# Mutating a minibinder against an AraC-type DNA-binding protein

The target was an AraC-type DNA-binding protein from Candidatus Kryptonia.

Target sequence: MLLNKRNLENFIRGNISKQNFCVSEVADYFDVSVSYLYDFIAENYGTTLHKLIETYRLEKAIRLISEGVNFKNVCKECGYYRIRTFRGAFKRRLGISPLEFKRMLDENFEFKEKLVRNYLGILWDGVRGWCDDKV

Starting binder: MSEKGLDLLAQYLFARQFLPKKAVRAAEKALAALAAGASKEEILKLIAKAMKTVREEKKKYKGPKYKETRSAANRLLVKMEDAKKEVEQ

Predicted structure:
Amino acid sequence: MLLNKRNLENFIRGNISKQNFCVSEVADYFDVSVSYLYDFIAENYGTTLHKLIETYRLEKAIRLISEGVNFKNVCKECGYYRIRTFRGAFKRRLGISPLEFKRMLDENFEFKEKLVRNYLGILWDGVRGWCDDKV
Amino acid sequence: MSEKGLDLLAQYLFARQFLPKKAVRAAEKALAALAAGASKEEILKLIAKAMKTVREEKKKYKGPKYKETRSAANRLLVKMEDAKKEVEQ
């Protein structure tokens, strides 16, 4: 498969529910070395494959929670075996727990789509070099 | 709470894990006024004070060790400015 942003993103999205989804599987699928894959991801996303996978998992989690999916199923669908690991990753990257996020959506249902977009923005800011302080 | 108030709340809840307590408290006061529907004058006063406090605290955290603190401060300041402009309309 040709390695480009579109193909990589499609492959990751299709495999994030797989708990043991790892760098070697991505490299094998695109017929490239692990080293080349890391360089490609650093160049195009400014991050690691591990953090990129986590970002896509939590993006799916944000969308599933907004659709009313219960946390057990959200955890499973996003490739987390342990709900504690899922809750920890969610809170570290977004600053609130999945339950707090769900409550915020319920209490502000008229702004639900805006809130989802805001949290997706926060999530992706953490990947695309938003910590790169040029000032 | 308004659209820009909710943007600010979301950014605050993310940022507070990186910011010193003084900056967190100042932002919290501005958000509380927004949530309570305080007067335009009081909200603008508290946002201005929060922005000043966040800027002052950010200056204390230099070097690569504190990159996340400065980034969190910068992103919070953007949302504070947006909320301020919305209230001024």

All structures and outcomes below were computed predictions, and none was confirmed by experiment.

## Candidate 1: D to W at position 7, L to I at position 9

Our model suggested that these mutations greatly hindered recognition relative to the starting binder, the initial template. In binder helix 1, D7 had formed a salt bridge with target K114 and a hydrogen bond with N118, while L9 grazed target M104. The candidate could not be placed reliably, leaving the cause unresolved.

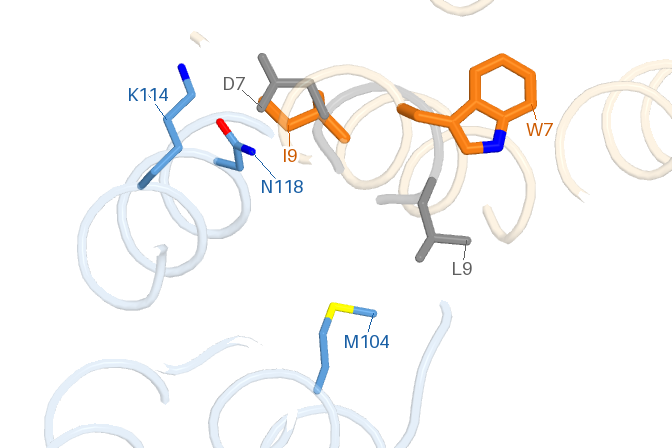
D to W at position 7 and L to I at position 9, overlaid on the template pose near target M104, K114 and N118, with old side chains gray, new ones orange and target residues blue. In every panel, a dashed line is a polar contact in that particular model; the text goes by what most predictions agree on, which may be fewer bonds.

## Candidate 2: E to K at position 68

Carrying E to K at position 68, the binder was predicted to bind less well than the template. Neither side chain at this helix 4 position kept a contact with the target, so the contacts did not explain the cost of reversing the charge.

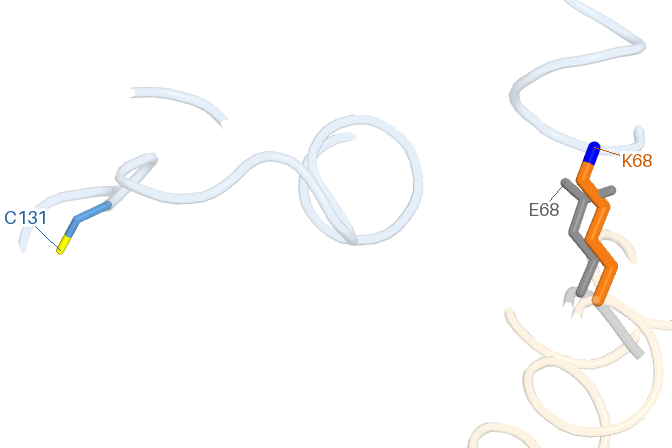
E to K at position 68, with target C131.

## Candidate 3: Q to M at position 11, K to A at position 58, R to L at position 75

On this prediction, the three mutations would make binding weaker. Binder R75 had rested against target D125, which leucine hardly reached, and losing a positive charge beside that acid may have hurt. Binder position 11 still only brushed target I122, and position 58, in helix 3, stayed off the interface.

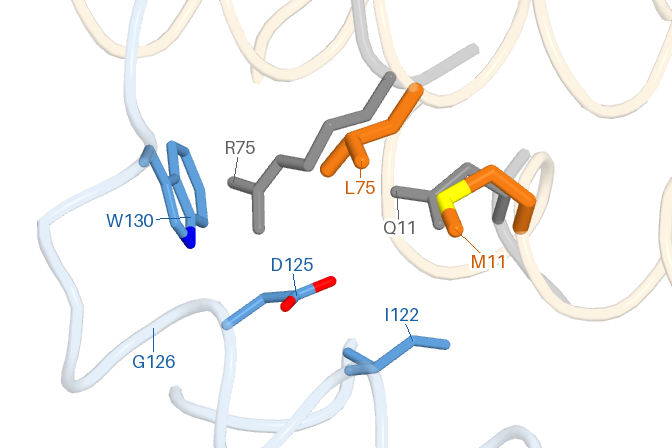
R to L at position 75 and Q to M at position 11, with target I122 and D125.

## Candidate 4: E to L at position 3, K to M at position 67, R to Y at position 70

Introducing these mutations sharply lowered predicted affinity. Binder E3 and R70 had formed salt bridges with target K114 and D133, respectively, and binder K67 had lain against target C131. Uncharged replacements could not keep those bridges, a possible cause, although no dependable complex emerged.

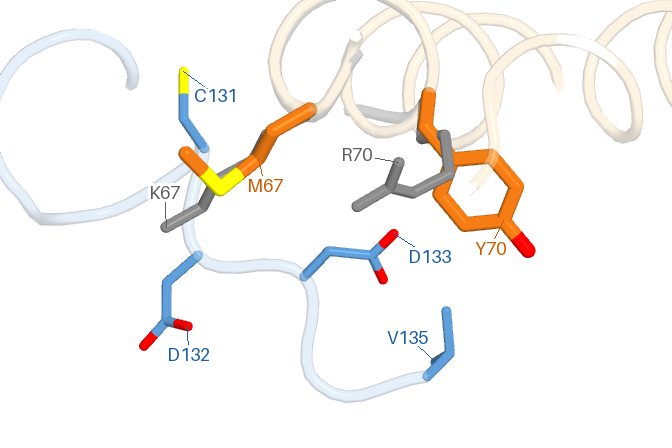
K to M at position 67 and R to Y at position 70, overlaid on the template pose near target C131 and D133.

## Candidate 5: D to A at position 7, Q to M at position 11, E to K at position 68

This combination was favorable for modelled binding and became the template. Binder A7 gave up the salt bridge to target K114, but M11 settled against hydrophobic target I122. Binder R75 gained a hydrogen bond to that residue's backbone, and binder K4 no longer sat near the like charge of target K114. Better packing and less repulsion may have outweighed the lost polar contacts, though no single mutation could be credited.

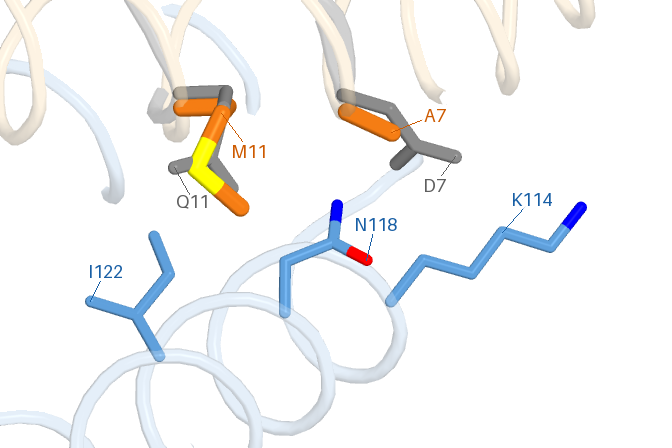
D to A at position 7 and Q to M at position 11, with target K114, N118 and I122.

## Candidate 6: L to Q at position 6, L to F at position 9

Our model suggested that this pair severely hindered recognition. Binder L6 had nestled against target N108 and F111, while L9 skimmed target M104. Glutamine may have suited the F111 ring poorly, or phenylalanine may have been too bulky, but the complex was too uncertain to tell.

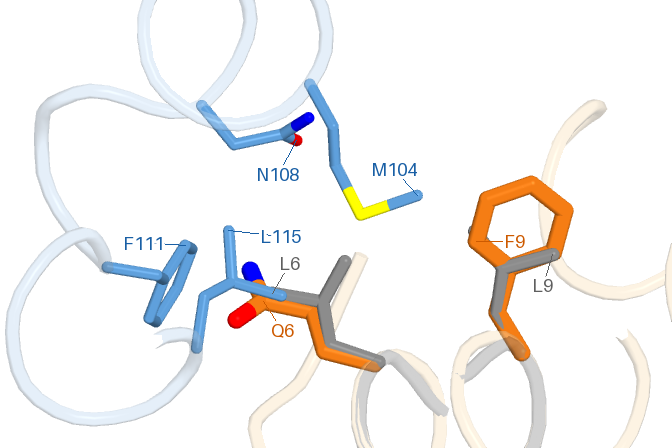
L to Q at position 6 and L to F at position 9, overlaid on the template pose near target M104, N108 and F111.

## Candidate 7: E to Y at position 3, R to E at position 16, K to R at position 68

With these mutations, the binder was greatly impaired in predicted binding. Of the three original residues, only E3 had held a steady contact, including a salt bridge to target K114 that tyrosine could not form. No reliable placement showed what the replacements did.

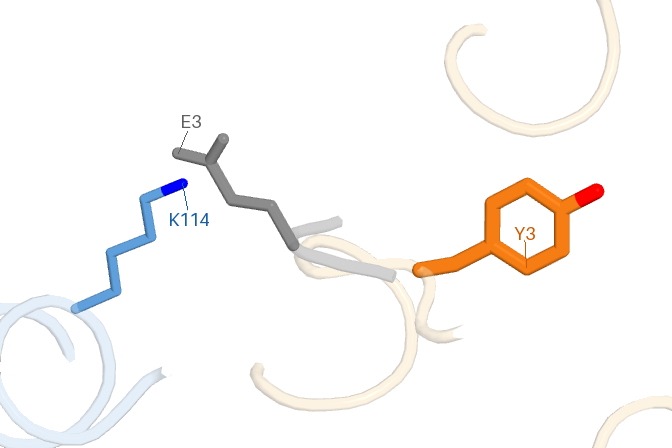
E to Y at position 3, overlaid on the template pose near target K114.

## Candidate 8: L to H at position 6, S to W at position 71

On this prediction, the pair would leave binding about the same, and the template was kept. Binder H6 retained leucine's partners and added target L115, while W71 reached target D125 as well as W130. Binder R75 lost its hydrogen bond to the backbone of target I122, perhaps offsetting the extra packing.

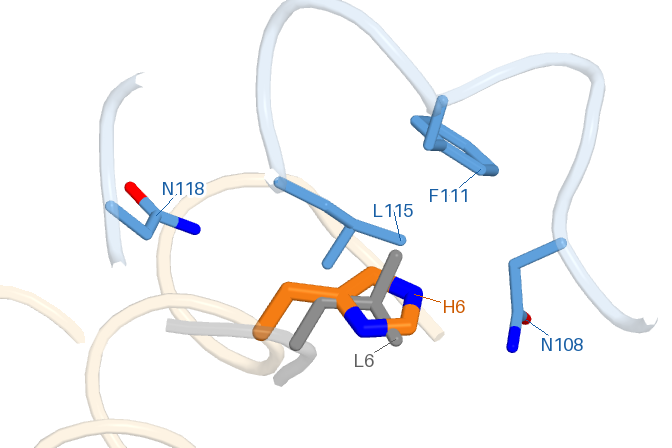
L to H at position 6, with target N108, F111 and L115.

## Candidate 9: S to Y at position 71

Introducing S to Y at position 71 raised predicted affinity, making this the template. Serine had leaned on target W130 alone, whereas tyrosine packed against both W130 and D125 and hydrogen bonded to D125. A ring tipped with a hydroxyl probably suited this aromatic and acidic patch, even though binder R75 again lost its backbone hydrogen bond.

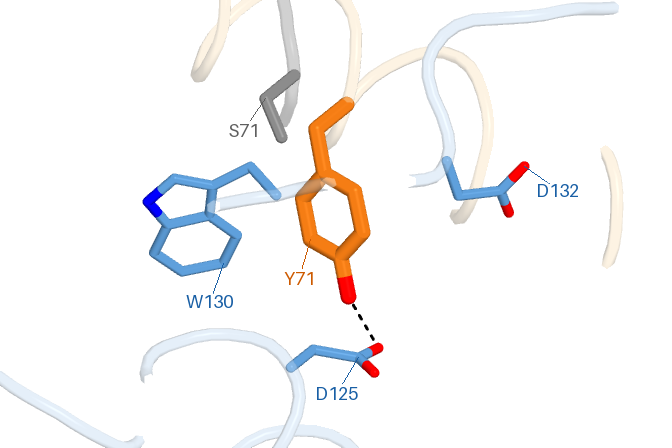
S to Y at position 71, with target D125 and W130.

## Candidate 10: L to H at position 13, Y to L at position 71

Together these mutations were favorable for computed binding, and both were carried forward. Binder H13 preserved the packing against target I96 and added a hydrogen bond to Y119, which a leucine side chain could not make. Binder L71 kept target W130 but let go of D125. The binder also shifted, bringing its L6 against target K114 and L115 and its A10 against target N118, so the gain may have reflected the whole rearrangement.

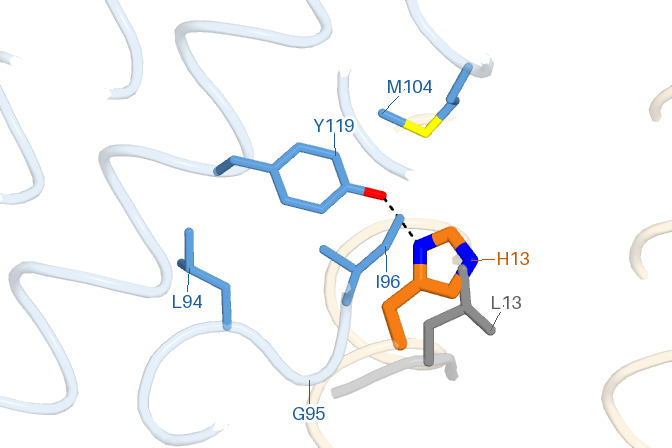
L to H at position 13, with target I96 and Y119.

## Candidate 11: L to T at position 6, A to V at position 7, F to Y at position 14

Our model suggested that this set strongly hindered recognition. The shorter T6 lost target F111 and K114, and Y14 lost target R93 and W130, although V7 met target N118. The binder shifted, and its H13 and R16 lost hydrogen bonds to target Y119 and G95. These modest chemical changes apparently unseated helix 1.

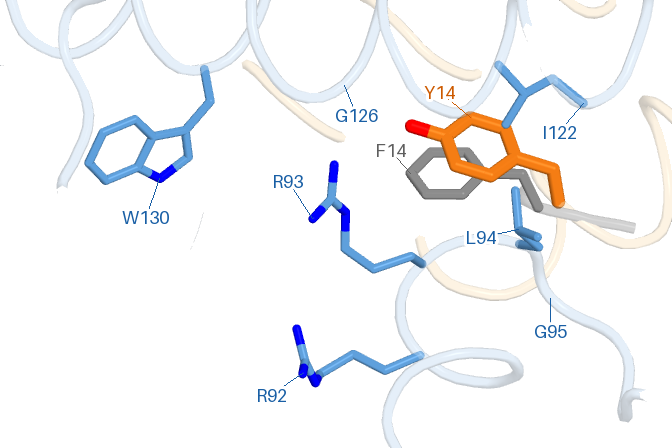
F to Y at position 14, with target R93, L94, I122 and W130.

## Candidate 12: E to R at position 3

Carrying E to R at position 3, the binder fell far below the template in predicted binding. E3 had no lasting target contact in this template, and the candidate found no trustworthy position. Repulsion from target K114 was conceivable, but the contacts offered no explanation.

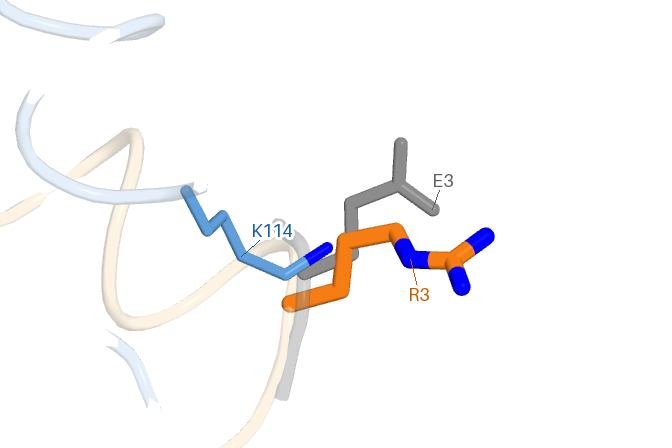
E to R at position 3, with target K114.

## Candidate 13: R to H at position 16

On this prediction, R to H at position 16 would make binding weaker. Arginine had formed a salt bridge with target E100 and a hydrogen bond with the backbone of G95. Histidine merely grazed G95, probably being too short and too weakly charged for either role.

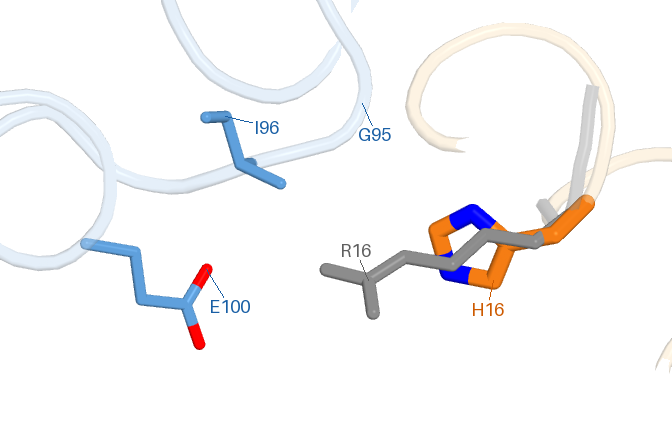
R to H at position 16, with target G95 and E100.

## Candidate 14: L to M at position 6, F to D at position 18

Introducing this pair greatly lowered modelled affinity. Binder M6 kept all of leucine's contacts, whereas D18 lost phenylalanine's packing against target W130. Binder L71 also left W130, and R16 lost its bond to target G95. Replacing a ring with a small acid seemed the likelier cause, though it was not tested alone.

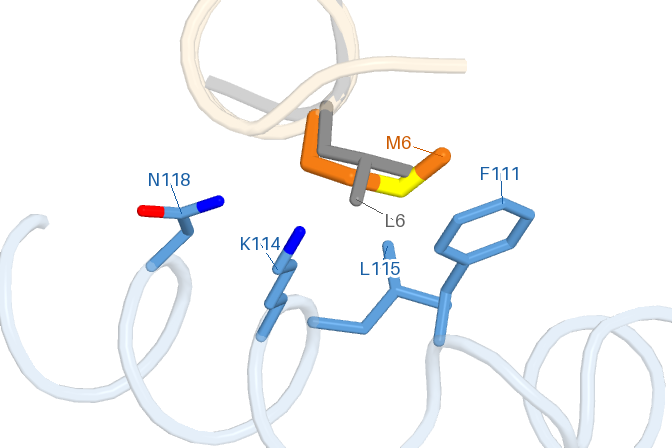
L to M at position 6, with target F111, K114, L115 and N118.

## Candidate 15: A to Y at position 10, F to Y at position 14, L to V at position 71

These mutations were highly unfavorable for predicted binding. Binder A10 had fitted against target N118 and Y119, where tyrosine may have lacked room, and binder F14 and L71 had both contacted target W130. No credible complex was obtained, and the effects could not be separated.

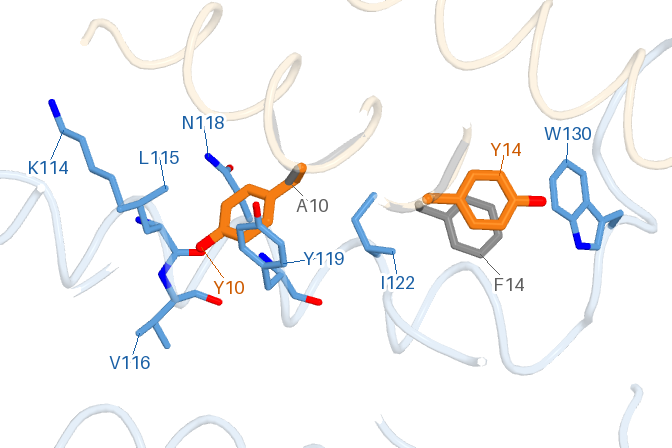
F to Y at position 14 and A to Y at position 10, overlaid on the template pose near target N118, Y119, I122 and W130.

## Candidate 16: A to D at position 7, F to H at position 14

Our model suggested that this pair markedly hindered recognition. Binder F14 had spanned target R93, L94, I122 and W130, a largely nonpolar surface that the smaller, more polar histidine may have covered poorly. Restoring aspartate beside target N118 could also have contributed, and the candidate's placement remained uncertain.

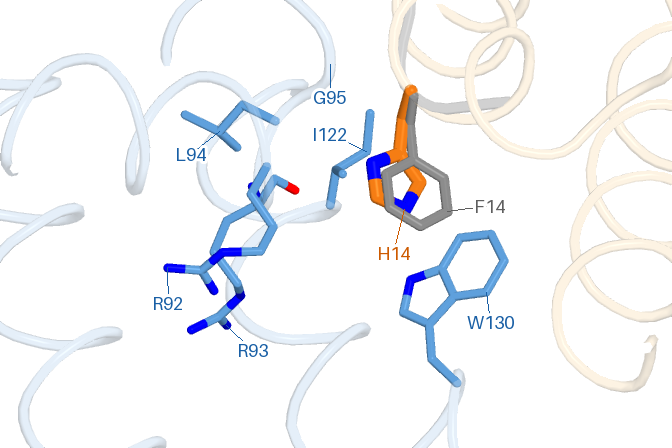
F to H at position 14, with target R93, L94, I122 and W130.

## Candidate 17: L to Y at position 9, K to R at position 68

With these mutations, the binder was expected to bind far less well than the template. Binder Y9 still met target M104, and R68 still only brushed target W130. However, binder M11 left target I122, and H13 and R16 lost their hydrogen bonds, suggesting that the larger ring disturbed helix 1.

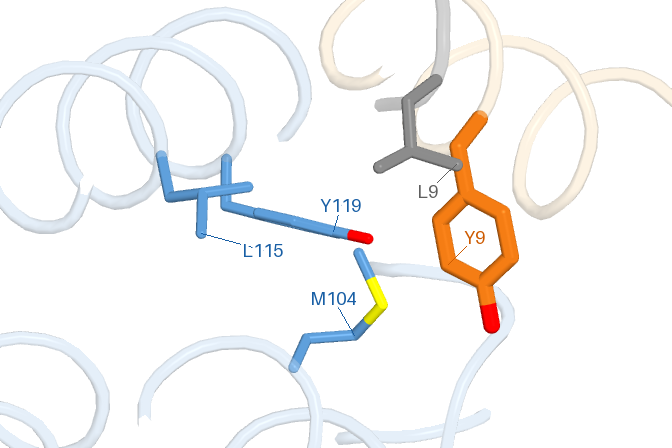
L to Y at position 9, with target M104, L115 and Y119.

## Candidate 18: R to G at position 70

On this prediction, R to G at position 70 would make little difference to binding, and it was not retained. Neither residue steadily engaged the target, consistent with a position now outside the interface.

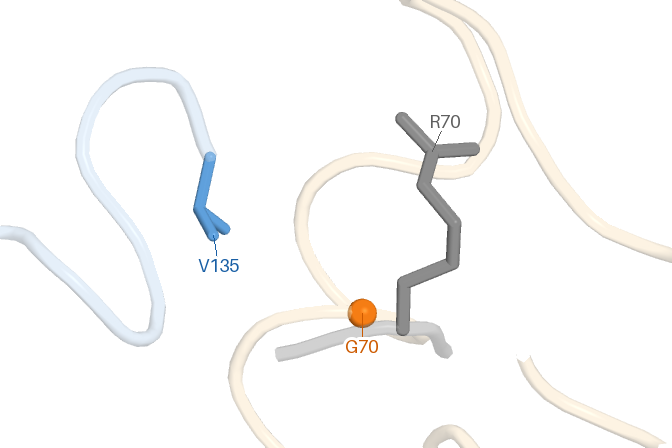
R to G at position 70, with target V135.

## Candidate 19: A to Y at position 72

Introducing A to Y at position 72 lowered predicted affinity. Alanine had sat against target W130, whereas tyrosine only skimmed D125. Binder F14 and F18 also lost W130, and Q17 lost its hydrogen bond to the backbone of target R92. The added bulk probably disrupted the cluster around the tryptophan.

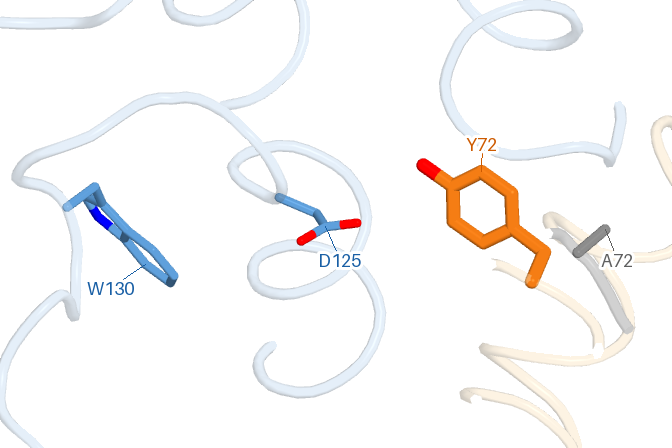
A to Y at position 72, with target D125 and W130.

## The final design and what the target favored

Candidate 10 was the best design, with far better predicted binding than the start. It carried D to A at position 7, Q to M at position 11, L to H at position 13, E to K at position 68 and S to L at position 71.

Final binder: MSEKGLALLAMYHFARQFLPKKAVRAAEKALAALAAGASKEEILKLIAKAMKTVREEKKKYKGPKYKKTRLAANRLLVKMEDAKKEVEQ

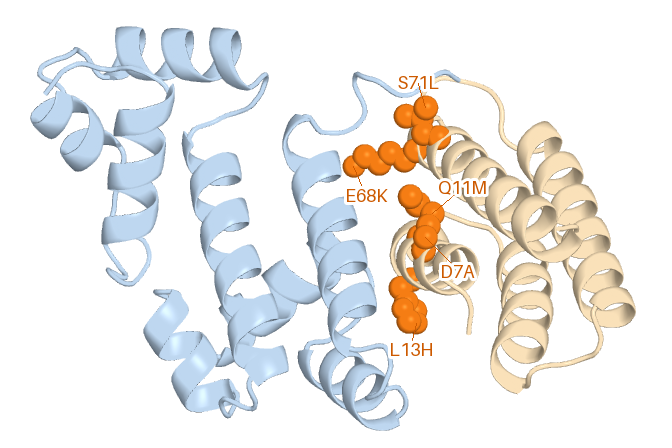
The final complex, with the target pale blue, the binder pale orange and side chains that differ from the start as orange spheres.

The predictions favored a mostly hydrophobic face on binder helix 1: L6 against target F111 and L115, L9 against M104, a small A10 against N118 and Y119, M11 against I122, and F14 across R93, L94 and I122. Binder F14, F18, L71, a small A72 and R75 gathered around target W130.

Around this core, they favored polar side chains with matching partners: binder H13 with target Y119, Q17 with the R92 backbone, and R16 and R75 with the target acids E100 and D125.

Single mutations argued against arginine at binder position 3, histidine at 16 and tyrosine at 72. Lysine at 68 was also unfavorable alone, despite being carried forward. Less certainly, because they came in combinations, the predictions disfavored large rings at positions 7, 9 and 10, more polar rings at 14 and an acid at 18.